Engineer: This site on a bacterial mRNA interferase mixes hydrophobic side chains, exposed backbone and charges of both signs. How does a nanobody cover the greasy parts while satisfying the polar ones?

Target: MELNRGDIVIVNLYPKKGDEVGKIRPAVIISGNDENSILDTVILLPFSTDLLDDMFPYRLRIEKRDNLKENSDILINQIRTLSKTRIKEKIAKLSNEEYDLVIQALCKNFQ

Starting nanobody: QVQLQESGGGLVQPGGSLRLSCAASGFTFNIAFMYWVRQAPGEGREWVSVILVFEGKPYYADSVKGRFTIARDNVKNTLYLLMDSLKSDDTAVYYCAAFEVPADGGSLRVHWGQGTQVTVSS

Analyst: The structures and binding changes here are computational predictions, not observations. Numbering runs sequentially along each chain, without an antibody scheme. Every change is in the binder.

Engineer: In CDR2, Glu55 lies against target Arg5 and Gly32, salt-bridging the arginine. Does E55D bind more or less avidly?

Analyst: About equally, by prediction, so the starting design stays. Aspartate keeps the bridge, which may suffice.

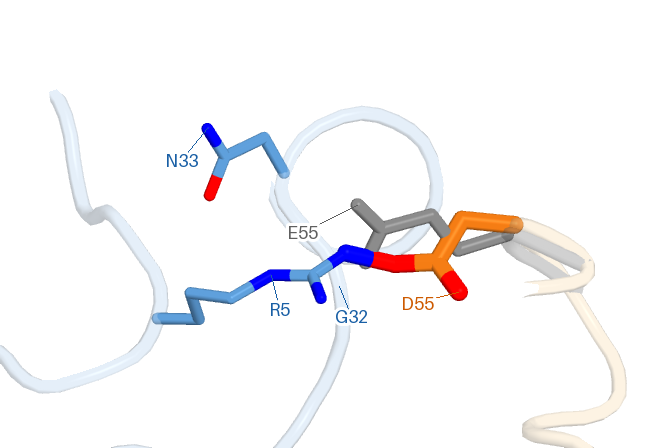
E55D beside target Arg5 and Gly32, with the old side chain gray, the new orange and target residues blue. Each close-up shows one of several predicted models, with close polar atoms joined by dashes; only those that persist from model to model count as bonds in the text.

Engineer: Val50 rests on target Cys107, and CDR3's Ala103 grazes Thr81. Is V50L with A103T an improvement or a regression?

Analyst: A large predicted regression. No reliable pose emerges, so crowding is only a guess.

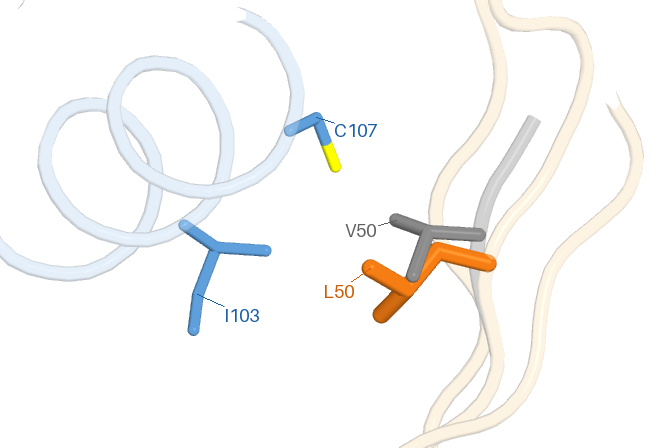
V50L near target Ile103 and Cys107.

Engineer: Lys57 sits near the target's like-charged Arg5, and Pro102 skims Thr81. Should K57Y with P102Q bind worse?

Analyst: Yes, worse in the model. Both replacements only brush those same partners, leaving the loss unexplained.

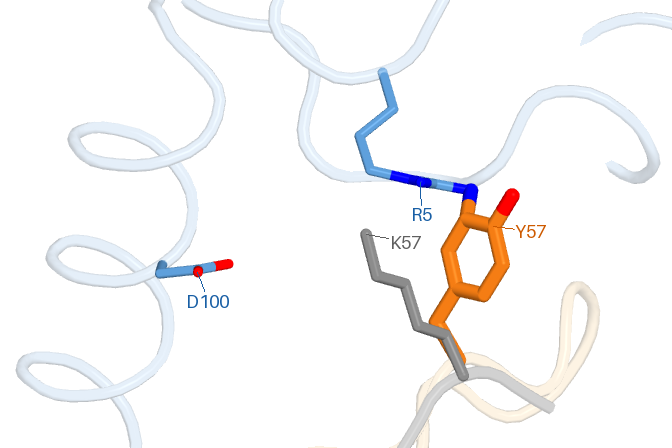
K57Y near target Arg5 and Asp100.

Engineer: CDR1's Ala32 grazes target Ile43, while CDR3's Leu108 leans on Ile79 and Phe110. What follows from A32K with L108N?

Analyst: Predicted binding strengthens, making this the incumbent. Lys32 lies along target Ile43 and salt-bridges Glu35, while Asn108 hydrogen-bonds to Ile79's backbone. Either new polar pairing could be responsible.

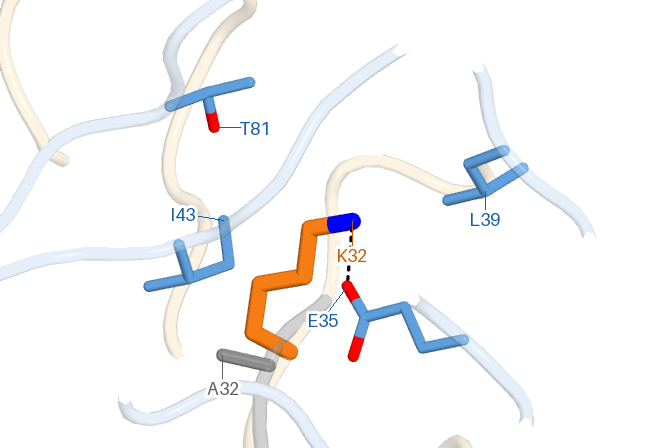
A32K beside target Glu35 and Ile43.

Engineer: Leu52 touches target Ile103, and Lys57 now bridges to Asp100 while still near Arg5. Would L52Q with K57D hold more firmly?

Analyst: Yes, the model says, and both carry forward. Gln52 hydrogen-bonds to target Ile30's backbone, and Asp57 salt-bridges Arg5. Turning repulsion into attraction plausibly helps, though neither change is isolated.

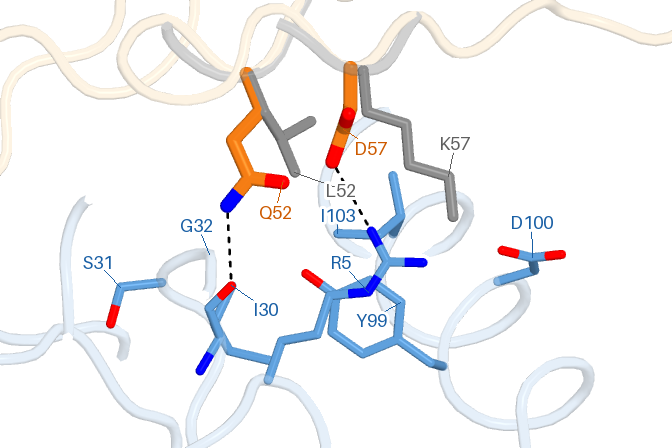
L52Q and K57D near target Arg5, Ile30 and Ile103.

Engineer: Tyr35 covers target Phe110 and bonds to its backbone, while Asn108 bonds to Ile79's. Is Y35L with N108D more or less avid?

Analyst: About equally avid, as computed, so the incumbent stays. Both hydrogen bonds go, but Leu35 nestles against target Cys107 and Phe110, perhaps compensating.

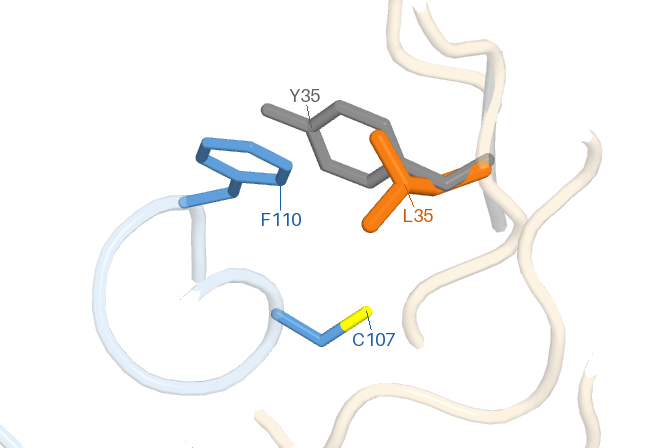
Y35L beside target Cys107 and Phe110.

Engineer: Phe33 contacts target Ile43 and Phe110, and Tyr59 bonds to Arg5 and rests on Ile103. Is F33V with Y59V progress or a setback?

Analyst: A large predicted setback, with no dependable pose. Valines may be too small to replace the two rings.

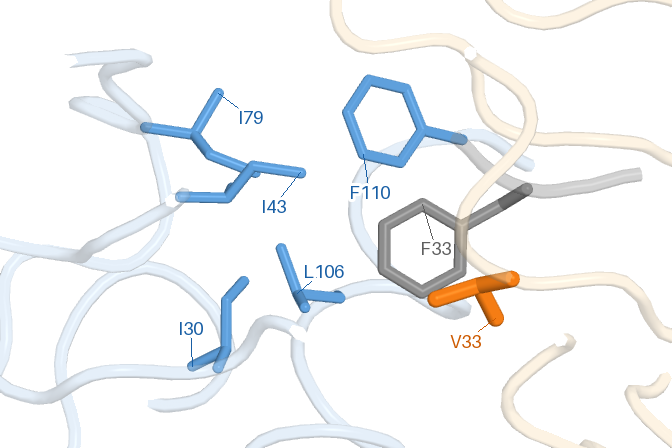
F33V among target Ile43, Ile79 and Phe110.

Engineer: CDR3's Val101 fits against target Ile79, Arg80 and Thr81. Should V101Y bind worse?

Analyst: Yes, far worse by prediction. The pose is uncertain, but this spot probably lacks room for tyrosine's ring.

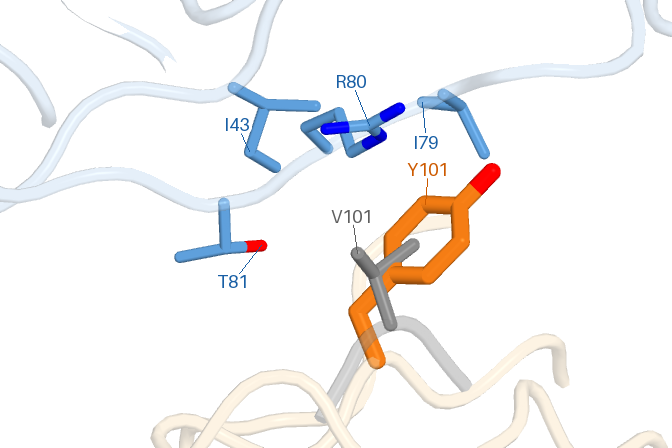
V101Y beside target Ile79, Arg80 and Thr81.

Engineer: Lys32 meets target Glu35 and Ile43, Phe99 covers Ile79 and Phe110, and Pro102 skims Thr81. What do K32Y, F99L and P102G do together?

Analyst: Computed binding is essentially unchanged, and none is kept. Tyr32 trades the salt bridge for wider packing and a bond to target Ile30's backbone, Leu99 retains only Phe110, and Gly102 bonds to Thr81. Gains and losses may cancel.

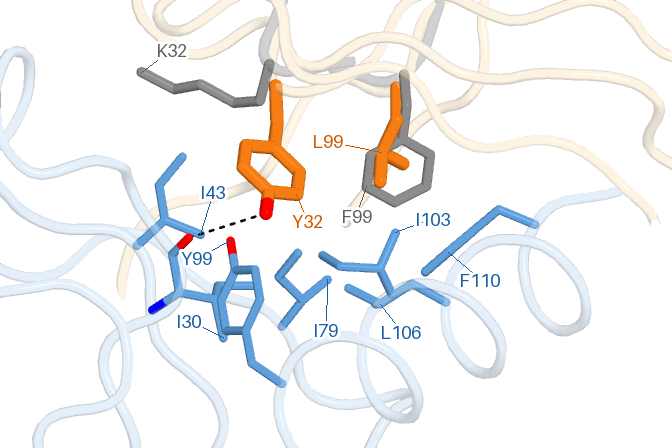
K32Y and F99L near target Ile30, Ile79 and Phe110.

Engineer: Glu55 now bonds to the backbone of target Gly32 and Glu35, near the latter's negative charge. Would E55D hold more firmly here?

Analyst: Yes, more firmly in the model, and it is kept. Asp55 bonds to the backbone of target Asn33, Asp34 and Glu35. The shorter carboxylate seems to cap the start of that helix, where amides lack partners, despite the nearby acids. Its earlier tie suggests that context matters.

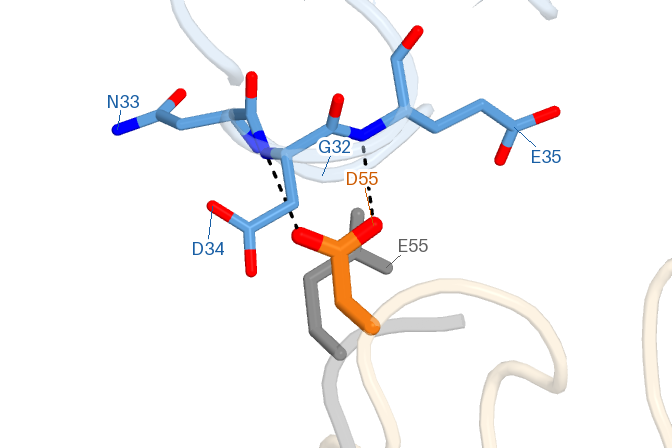
E55D beside target Asn33, Asp34 and Glu35.

Engineer: Val50 touches target Cys107 and Phe110; Phe54 spans Asp34, Glu35, Ile38 and Leu39; Ala103 meets Thr81. Is the V50M, F54K, A103G variant more or less avid?

Analyst: Far less, by prediction. Met50 keeps its partners and Gly103 just brushes Thr81, while Lys54 retains only target Glu35. Uncovering the helix's hydrophobic face is a likely contributor.

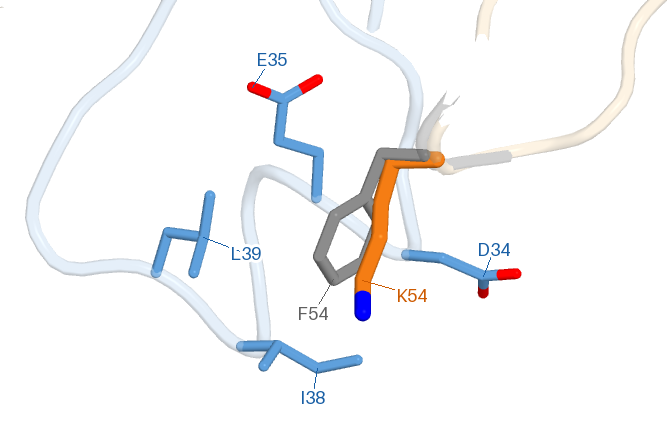
F54K near target Glu35, Ile38 and Leu39.

Engineer: Phe54 and Asp55 grip that helix, and Tyr59 meets target Arg5 and Ile103. Are F54L, D55S and Y59G together an improvement or a regression?

Analyst: A large computed regression. Leu54 touches only target Glu35, Ser55 only Gly32, and Gly59 nothing steadily. Lost packing and hydrogen bonds probably add up.

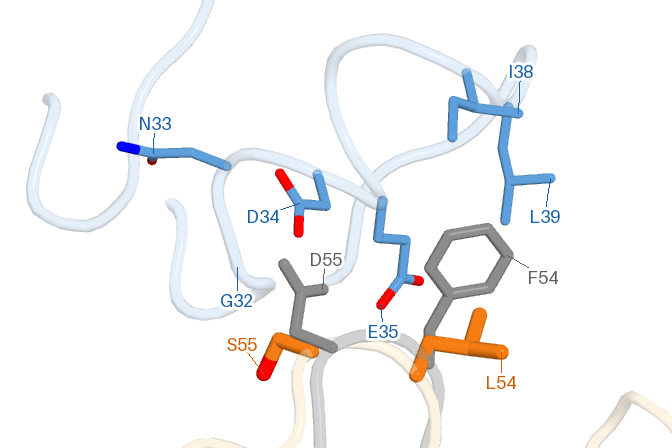
D55S and F54L near target Gly32, Glu35 and Ile38.

Engineer: Phe33 now lies on target Ile79 and Phe110, with Asp55 capping the helix. Should F33V with D55S bind worse?

Analyst: Yes, far worse as modelled, with no trustworthy pose. Both changes appear in earlier losers, so blame cannot be assigned.

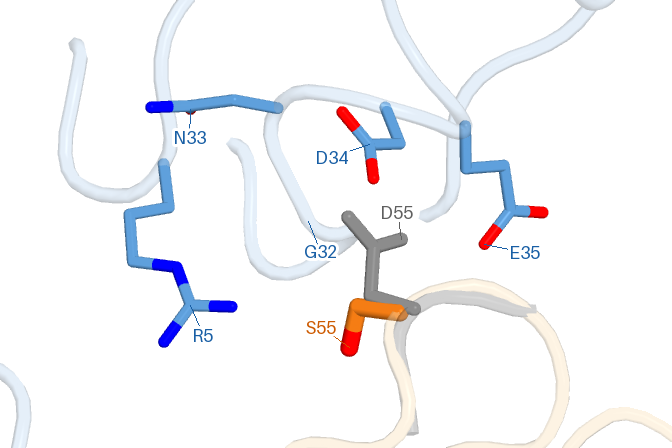
D55S near target Asn33, Asp34 and Glu35, with the variant laid onto the earlier design's pose.

Engineer: With Asp55 on the helix backbone and Pro102 grazing target Thr81, what consequence has D55G with P102G?

Analyst: Predicted binding becomes much weaker. Gly102 gains a backbone bond to target Thr81, but binder Val101 loses its own, the cap disappears and binder Phe54 loses some helix contact. Those losses apparently dominate.

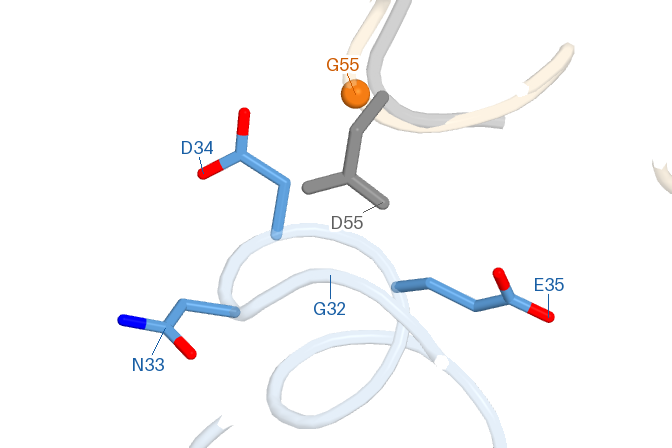
D55G beside target Asn33, Asp34 and Glu35.

Engineer: Asp55 caps the helix, Asp57 pairs with target Arg5, and Ala103 touches Thr81. Would D55Y, D57Q and A103S hold more firmly?

Analyst: No, far less firmly by prediction. Ser103 keeps its contact, but Tyr55 merely leans on target Asp34, and Gln57 offers Arg5 an uncharged hydrogen bond. Removing both carboxylates is the likely cost.

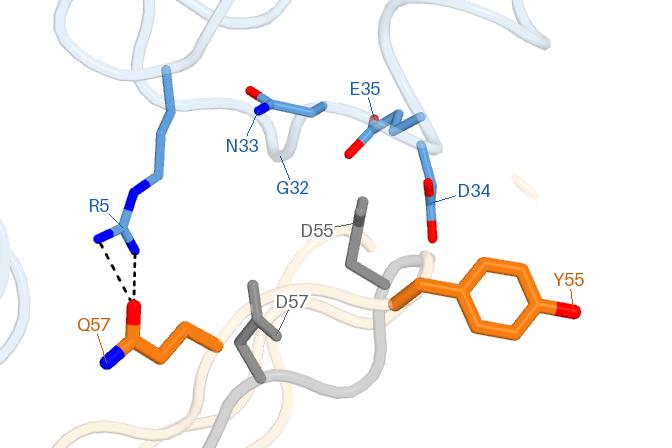
D55Y and D57Q near target Arg5 and Asp34.

Engineer: Phe99 covers target Ile79 and Phe110, Pro102 skims Thr81, and Asp104 has no steady partner. Is the F99L, P102G, D104E variant more or less avid?

Analyst: More avid, as computed, and it becomes the incumbent. Leu99 meets target Leu106 and Phe110, and Gly102 bonds to Thr81's backbone. Glu104 salt-bridges target Arg86, bonds to Tyr14's backbone and touches Leu13 and Leu82. Glutamate's extra reach is a plausible cause, though not isolated.

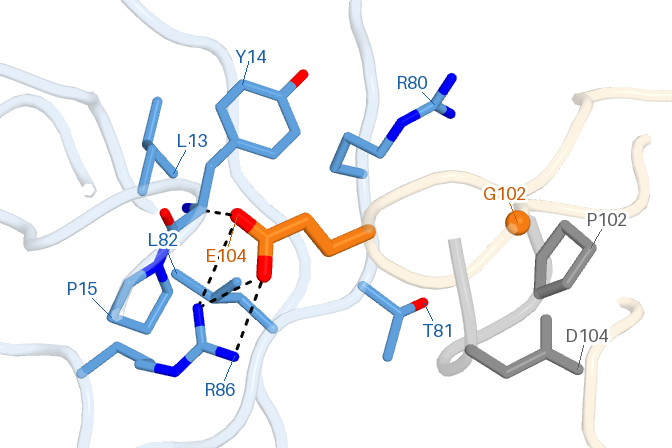
D104E and P102G near target Tyr14, Thr81 and Arg86, with the old binder laid onto the new pose.

Engineer: Gln52 bonds to target Tyr99 and Ile30's backbone, and Asp55 still caps the helix. Is Q52L with D55G an improvement or a regression?

Analyst: Neither; it is predicted on par, and the incumbent stays. Both replacements make only glancing contact. Binder Phe33 and Val101 gain packing, but that hardly explains why losing so many bonds is tolerated.

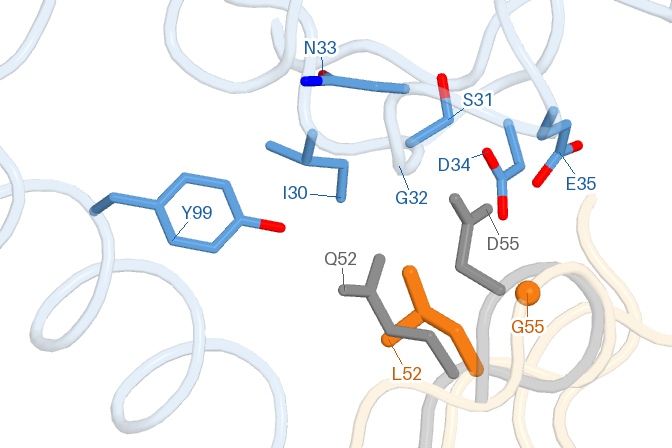
D55G and Q52L near target Ile30, Asp34 and Tyr99.

Engineer: Phe33 now contacts target Ile30 and Leu106, and Tyr59 meets target Arg5, Tyr99 and Ile103. Should F33W with Y59T bind worse?

Analyst: Yes, worse in the model. Trp33 reaches more hydrophobic residues, but Thr59 scarcely reaches the target, and binder Tyr35 loses Phe110. Those losses may outweigh the larger ring's packing.

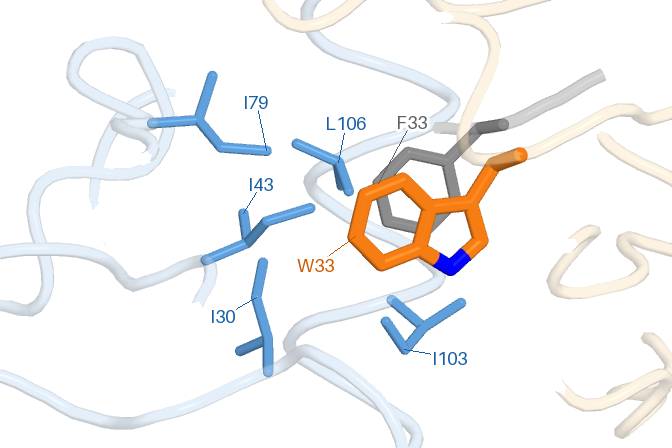
F33W among target Ile30, Ile43, Ile79, Ile103 and Leu106.

Engineer: Which design is best overall?

Analyst: The one carrying A32K, L52Q, E55D, K57D, F99L, P102G, D104E and L108N, predicted to bind far better than the start, in a confidently modelled pose.

Final nanobody: QVQLQESGGGLVQPGGSLRLSCAASGFTFNIKFMYWVRQAPGEGREWVSVIQVFDGDPYYADSVKGRFTIARDNVKNTLYLLMDSLKSDDTAVYYCAALEVGAEGGSNRVHWGQGTQVTVSS

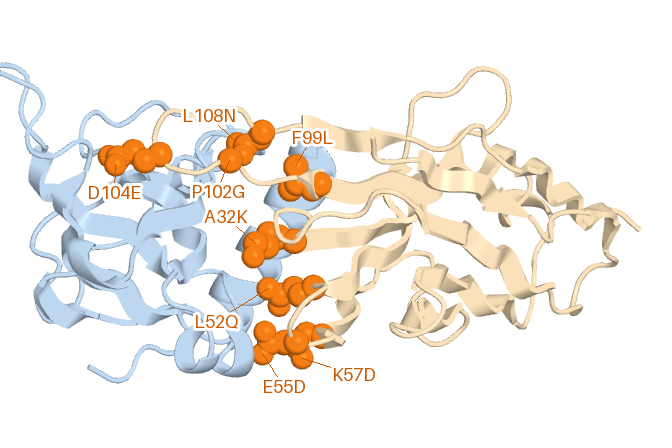
The final complex, target pale blue and binder pale orange, with side chains that differ from the start as orange spheres.

Engineer: What does this target want from a binder?

Analyst: The predictions favor a hydrophobic center with well-matched polar edges. Binder Phe33, Tyr35, Val50, Leu99 and Val101 cover the patch around target Ile79, Leu106, Cys107 and Phe110, beside framework Trp47. Position 101 appears to need a compact side chain, and aromatics suit 54 and 59.

At the edges, they favor Asp57 facing target Arg5, Glu104 reaching Arg86 and Lys32 pairing with Glu35. Binder Gln52, Asp55, Gly102 and Asn108 satisfy the target's backbone. Only Asp55's benefit is isolated, and even that depends on its surroundings.

They argue against tyrosine at 101 and, less certainly because those changes come in combinations, against enlarging Val50, shrinking Phe33 or giving up the rings at 54 and 59.